Scientist: This site on ferrous iron transport protein A from Actinomycetes poses a mixed chemical problem. A nanobody has to fit a helix bearing both charged and greasy side chains, a strand with aromatic residues around it, and an acidic loop.

The target sequence is: MIPGPAPVPDAASAREREAVERILGRPLSQSWPAGALAPGSRVVVLRDPAWDGPWKIEFQGTIDAMGAPEPVQHPHAHPGELTYWVTFDAPQRDSDGCGPYRKAQIWGRYLRSEPDPEVGA

The starting nanobody is: QWQLVESGGGLVQAGGSLRLSCTASGFAVSDNNIGWYRQTAGNEREWVAFIFKSGGLEYADSVKGRFTISRDNAKNTVYLQMNSLKPEDTAVYYCATARTFGGFILLYWGQGTPVTVSS

Predicted starting complex, target first:
């Protein structure tokens, strides 16, 4: 099965991507992997109970079309594991007290899709 | 602990000048790409100027020839010199960088410094 066309970001998302590429010093992917969470998907950012990651709480966010998911470059990542750009519902601080952050790349294993609250009530 | 603090904003008449400062703590400005962004009322944040680790510079077309970004590594500070200011330059100005924490990439923004350019 051939994946559908990659989401086309609007002008605001394209401007944000250009800015973030300059901050990072590299291009962001625009190739959306088949089977990955779609832009606009509602997610919960999870805390790993066995690994003291940057977040001390769970919080909600949305998968951002600014950049497509990319392979995680980290020794703890599983093969083929993806990291996603997520826009947070509310500003968050990390476990060192730095922040606030409103957007970050989050590994797919720390994202849980959130069902529509009206359907699940 | 990483921190960026913007300062130098204020009220200025059109045609005037301001110098914004972005002072970093917890990391060296020379080891990071640092950018200035601005947000006007009702509009999204737009980039203004960047200084790269290499020392390379970039400017948005709307500010070329009027704004100059620079870096003082001894003071761990990035500056934005704004000349020939126009009312459309009125915005809150932010400096920004990225932080890597536990394999996550976190976009860090300062608190912002407001600039008002009166006609």
């Amino acid at each position: 099965m051939i994946p559908g066309p990659a989401p086309v970001p609007d002008a605001a998302s394209a401007r944000e991507r250009e800015a973030v590429e300059r901050i990072l010093g590299r291009p962001l992917s625009q190739s959306w992997p088949a089977g990955a969470l779609a832009p606009g998907s509602r997610v919960v950012v999870l805390r790993d109970p066995a690994w003291d990651g940057p977040w001390k709480i769970e919080f909600q966010g949305t998968i951002d079309a600014m950049g497509a998911p990319e392979p995680v470059q980290h020794p703890h990542a599983h093969p083929g594991e993806l990291t996603y750009w997520v826009t947070f519902d509310a500003p968050q601080r990390d476990s060192d007290g730095c922040g606030p952050y409103r957007k970050a790349q989050i590994w797919g294993r720390y994202l849980r899709s959130e069902p529509d609250p009206e359907v699940g009530a | 602990q990483w921190q960026l603090v913007e300062s130098g904003g204020g009220l200025v008449q059109a045609g005037g000048s301001l110098r914004l400062s972005c002072t970093a703590s917890g990391f060296a400005v020379s080891d990071n790409n640092i950018g200035w962004y601005r947000q006007t009322a009702g509009n999204e944040r737009e980039w203004v100027a960047f200084i790269f680790k290499s020392g390379g510079l970039e400017y948005a077309d709307s500010v070329k020839g009027r704004f100059t970004i620079s870096r003082d590594n001894a003071k761990n500070t990035v500056y934005l010199q704004m000349n020939s200011l126009k009312p459309e330059d009125t915005a809150v100005y932010y400096c920004a960088t990225a932080r890597t924490f536990g394999g996550f990439i976190l976009l860090y923004w300062g608190q912002g410094t407001p600039v008002t350019v009166s006609s």

How do they meet?

Colleague: The structures and binding effects are all computed estimates, which only experiments could confirm. Numbering runs sequentially along each chain, without an antibody scheme. The binder's framework, CDR1 and CDR2 cover the target helix at R15, A19, R22 and I23. Its CDR3 pairs backbone to backbone with target K103 and Q105, and also reaches the acidic loop. Each mutant is compared with the parent sequence, meaning the best design so far.

Scientist: What does R99->K in CDR3 do?

Colleague: It comes out about level in the prediction, so arginine stays. Both side chains form salt bridges with target D94 and D96, which suggests that either positive group can serve this loop.

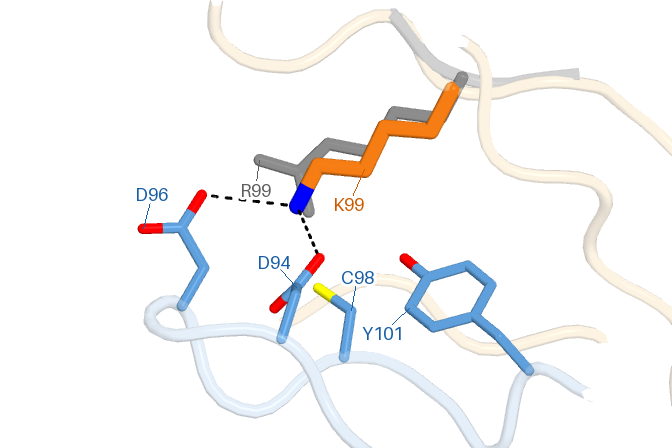
R99->K is shown with target D94, D96, C98 and Y101, with the old side chain gray, the new one orange and target residues blue. Dashes in these pictures mark polar contacts in a single prediction; the discussion ignores those that don't recur across predictions.

Scientist: And A98->I together with R99->V, also in CDR3?

Colleague: That mutant comes out behind. Binder A98 only grazes target I23 and L24, while R99 pairs with the aspartates. The mutant has no reliably modelled pose, so its contacts are unknown. Lost charge or added bulk could be responsible, and the two substitutions cannot be separated.

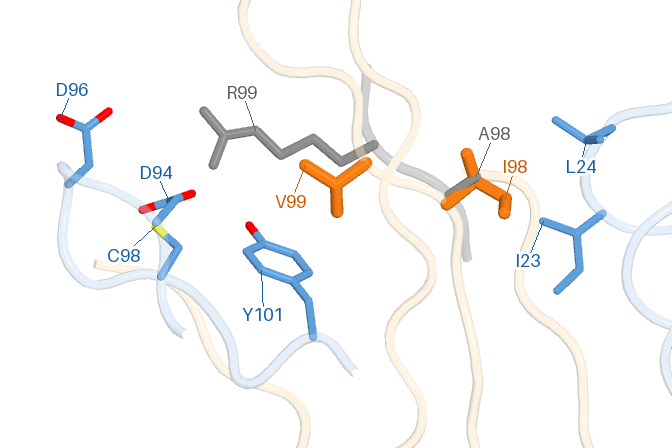
A98->I and R99->V are shown with target I23, L24, D94 and D96.

Scientist: What about N32->Y in CDR1?

Colleague: It comes out ahead in the prediction and joins the parent sequence. Neither asparagine nor tyrosine touches the target consistently here, so the contacts do not explain the gain.

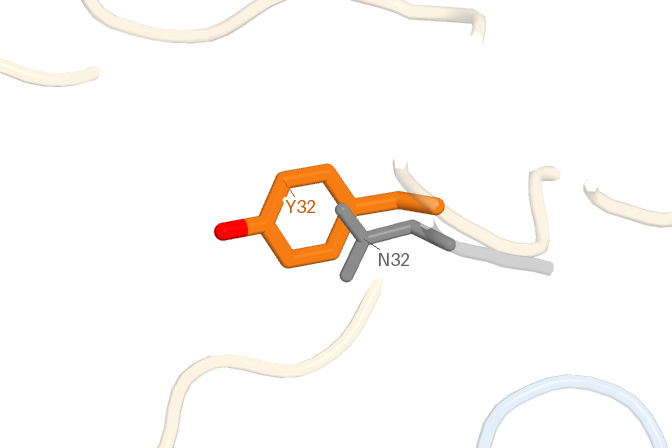
N32->Y is shown with no target residue near enough to draw.

Scientist: How does F50->E in CDR2 fare?

Colleague: The prediction puts it far behind. The phenylalanine rests against target R22 and I23, whereas the glutamate mutant cannot be placed with confidence. An acid near arginine may look attractive, but binder E58 already pairs with target R22. The substitution probably trades a nonpolar contact for a charge that is costly to bury.

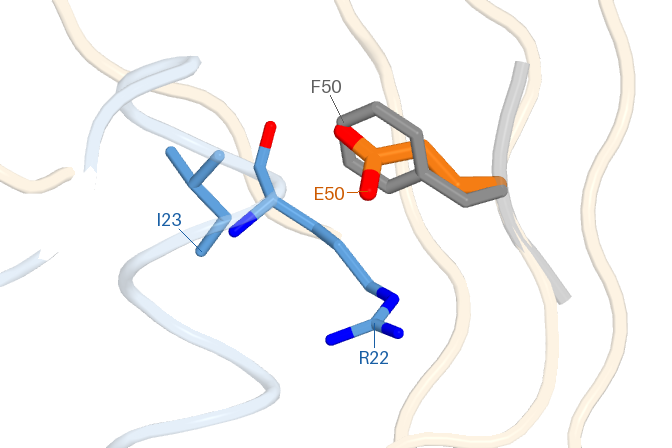
F50->E is laid onto the earlier design's pose beside target R22 and I23.

Scientist: Suppose CDR3 takes both F101->L and F104->H?

Colleague: The pair comes out ahead, and both are carried forward. At binder position 101, leucine keeps the contacts with target P54 and D94 but gives up D96. At 104, histidine lies against target W51, P54, I106, W107 and Y110, as phenylalanine does, and adds a hydrogen bond to the W107 backbone. A ring that both packs and hydrogen-bonds may suit that spot, though this mutant alone cannot assign the credit.

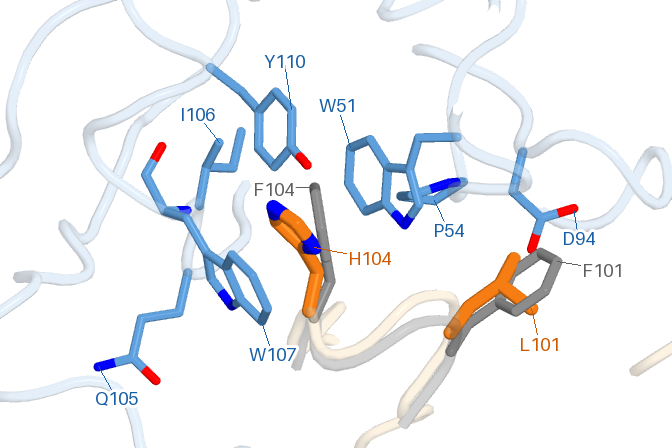
F101->L and F104->H are shown with target W51, P54, D94, I106, W107 and Y110.

Scientist: What happens with H104->R?

Colleague: This one falls far behind in the prediction. Arginine still touches target W51, P54, W107 and Y110, but loses I106 and the backbone hydrogen bond. Binder I105 gains a contact with target W85, evidently without compensating. A long, charged side chain seems a poor fit among these largely nonpolar residues.

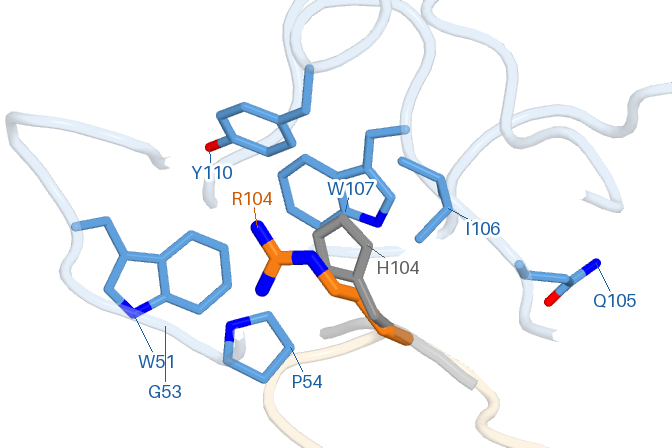
H104->R is shown with target W51, P54, I106, W107 and Y110.

Scientist: And N33->F, over in CDR1?

Colleague: It comes out far behind. The asparagine sits against target I23 and hydrogen-bonds to its backbone, while the mutant yields no trustworthy pose. A phenyl ring cannot make that bond and may also crowd the helix.

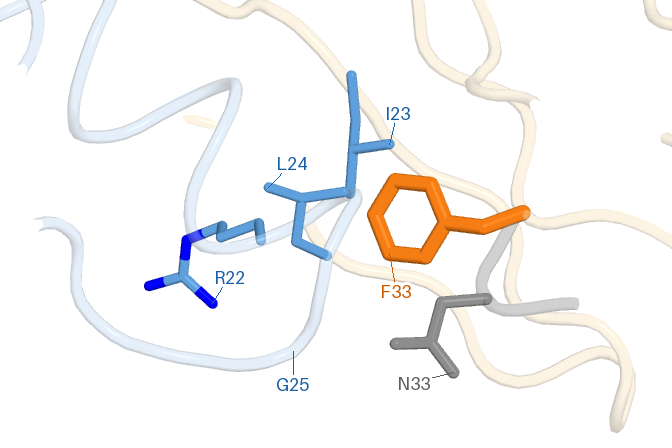
N33->F is shown with target R22, I23, L24 and G25.

Scientist: Where does L107->F in CDR3 land?

Colleague: Behind the parent sequence. Leucine nestles against target V20, W85 and K103. Phenylalanine keeps V20, W85 and the backbone hydrogen bond with K103, but exchanges packing on K103 for I23 and L24. Reaching further along the helix does not improve predicted binding, perhaps because leucine better fits the space between helix and strand.

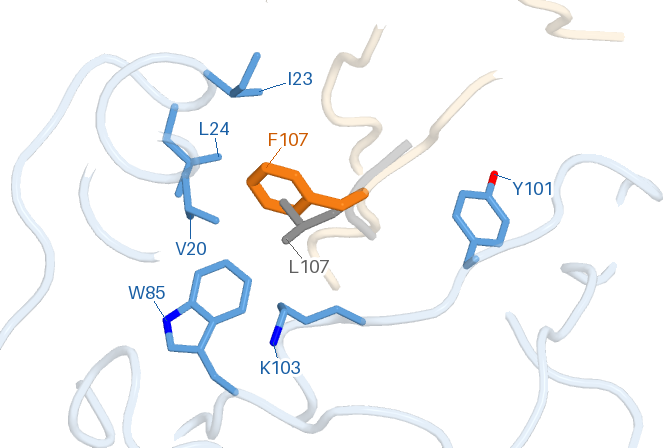
L107->F is shown with target V20, I23, L24, W85 and K103.

Scientist: What does H104->T give?

Colleague: Threonine comes out behind in the prediction. Histidine's packing and hydrogen bond give way to glancing contacts with target P54 and the strand from A104 to W107. This short, branched side chain probably cannot reach far enough.

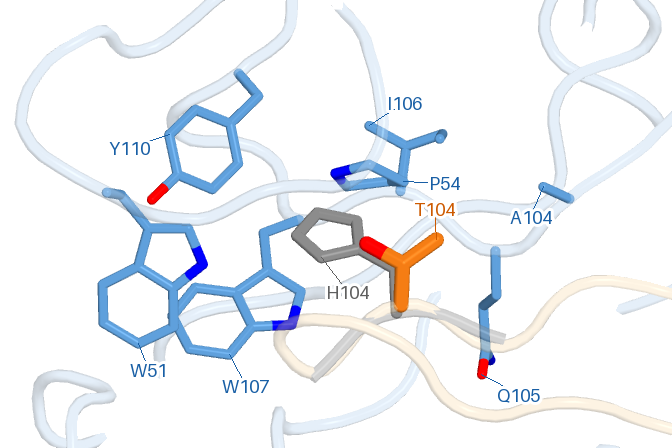
H104->T is shown with target P54, A104, Q105, I106 and W107.

Scientist: How about G102->V with G103->W in CDR3?

Colleague: Together they come out far behind. Binder G102 only brushes target W51, D52 and W107, and G103 makes a backbone hydrogen bond to W107. Valine now meets target H74, while tryptophan keeps that bond and lies against W51, W107 and Y110. However, binder L101 loses target D94, and binder H104 loses both its packing and its hydrogen bond with W107, picking up W55. The added bulk appears to rearrange the loop, though either substitution could be the cause.

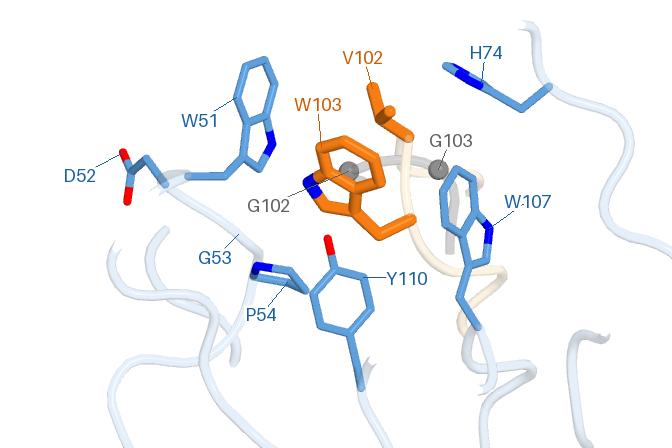
G102->V and G103->W are shown with target W51, H74, W107 and Y110.

Scientist: And H104->N?

Colleague: The prediction is roughly a tie, and histidine stays. Asparagine packs only against target P54 and I106, without the bond to the W107 backbone, and binder W2 loses its contact with target C98. That hydrogen bond therefore looks dispensable, and the contacts do not explain why asparagine holds level.

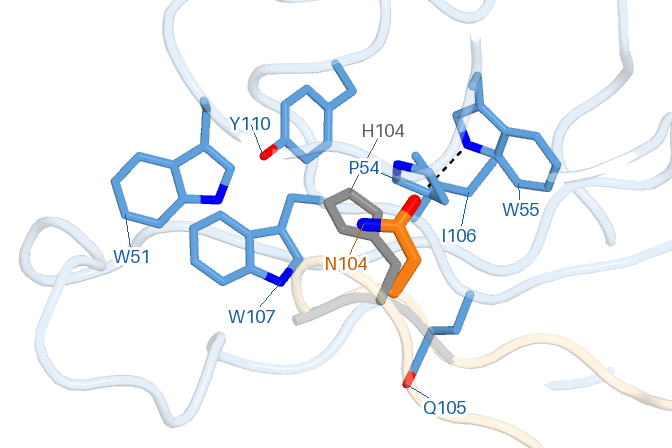
H104->N is shown with target W51, P54, I106, W107 and Y110.

Scientist: What is the effect of G103->Q?

Colleague: The mutant comes out behind. Glutamine retains glycine's backbone bond to target W107, adds packing with W51, W107 and Y110, and hydrogen-bonds to Y110. Meanwhile binder H104 exchanges its packing and hydrogen bond at target W107 for ones at W55, and binder W2 loses target C98. A side chain here seems to gain contacts at the price of displacing its neighbour.

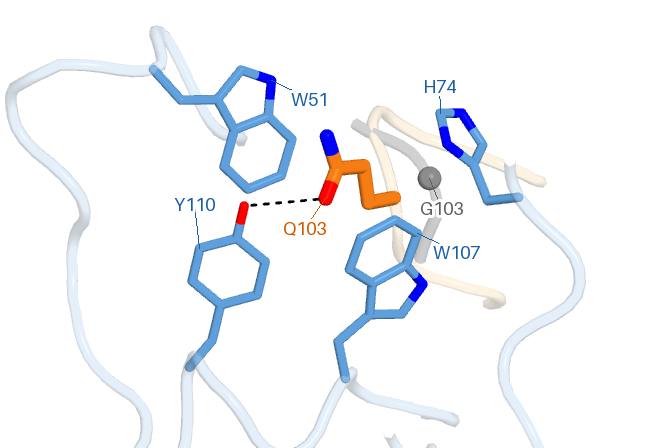
G103->Q is shown with target W51, H74, W107 and Y110.

Scientist: What if H104->F restores the original residue?

Colleague: The reversal comes out behind in the prediction. Phenylalanine touches target P54, I106, W107 and Y110, but lacks histidine's W51 contact and hydrogen bond, while binder I105 gains target W85. Since binder L101 is unchanged, this isolates a predicted advantage for histidine over phenylalanine. Whether L101 also helps remains open.

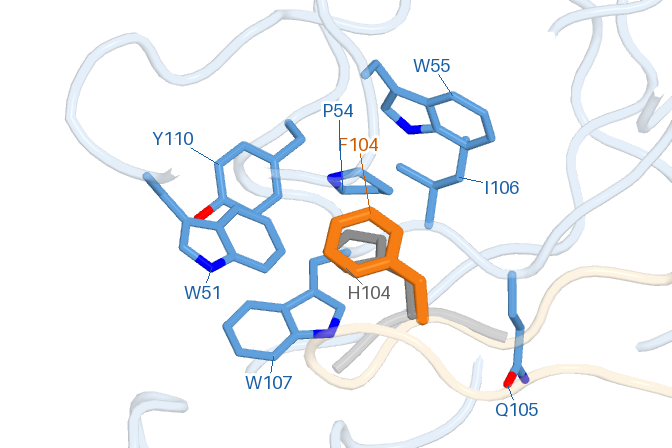
H104->F is shown with target W51, P54, I106, W107 and Y110.

Scientist: How does F50->I in CDR2 compare?

Colleague: It comes out about even, so the parent sequence stands. Isoleucine keeps the contact with target R22 and loses I23. Set beside the glutamate result, this suggests that nonpolar character matters more here than an aromatic ring.

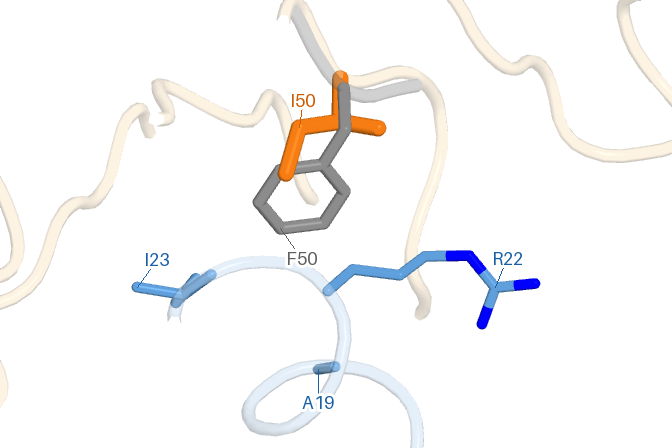
F50->I is shown with target A19, R22 and I23.

Scientist: And G103->I in CDR3?

Colleague: Far behind in the prediction. Isoleucine contacts target H74, W107 and Y110, but glycine's backbone bond to W107 disappears, as do binder H104's packing and bond there. Binder R99 gains a hydrogen bond to target Y101. Every mutant replacing G103 trails, so the loop may need glycine's small size or backbone freedom.

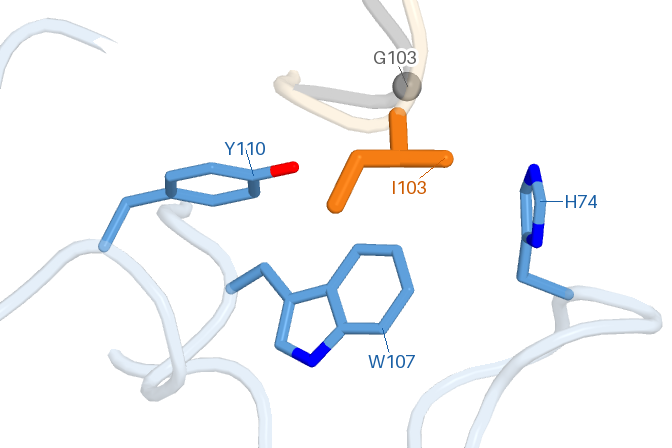
G103->I is shown with target H74, W107 and Y110.

Scientist: What does A96->V do, at the base of CDR3?

Colleague: Valine comes out ahead and is kept. Alanine scarcely reaches target I23, whereas valine packs against it. Its extra methyl groups plausibly fill a small hydrophobic gap beside the helix.

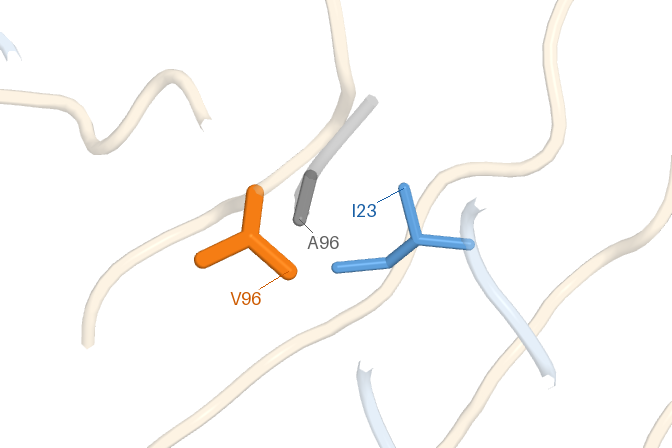
A96->V is shown with target I23.

Scientist: Which design is best overall?

Colleague: The one carrying N32->Y, A96->V, F101->L and F104->H. It comes out far ahead of the starting nanobody in the prediction, with a confidently modelled interface.

Its sequence is: QWQLVESGGGLVQAGGSLRLSCTASGFAVSDYNIGWYRQTAGNEREWVAFIFKSGGLEYADSVKGRFTISRDNAKNTVYLQMNSLKPEDTAVYYCVTARTLGGHILLYWGQGTPVTVSS

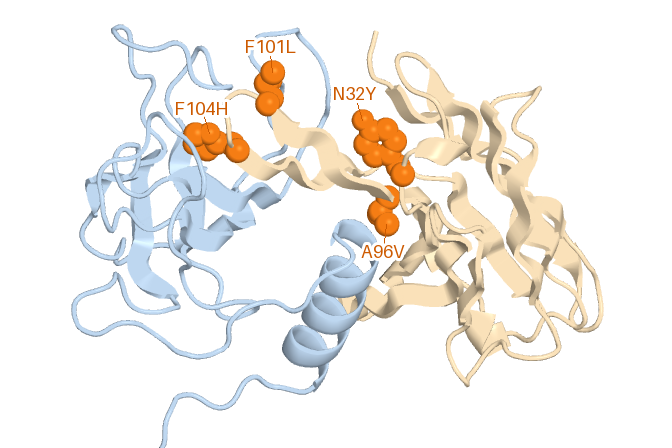
The whole final complex is shown with the target pale blue, the binder pale orange and side chains that differ from the start as orange spheres.

Scientist: So what does this target want from a binder?

Colleague: Along the helix, around target R22 and I23, the predictions favor a compact hydrogen-bonding asparagine at binder position 33, a nonpolar residue at 50 and valine at 96. Binder E44 and E58 supply salt bridges to target R15 and R22, though no mutant tests them. At the acidic loop, either arginine or lysine serves at binder position 99. Tyrosine is favored at 32 for no evident interface reason.

Along the strand, binder I105 and L107 provide the backbone pairing, with leucine preferred to phenylalanine at 107. Glycine is favored at 103, and a medium-sized polar side chain, histidine or asparagine, at 104. The predictions argue against an acid at 50, a bulky ring at 33, arginine, threonine or phenylalanine at 104, and large side chains at 103, even when they add contacts of their own.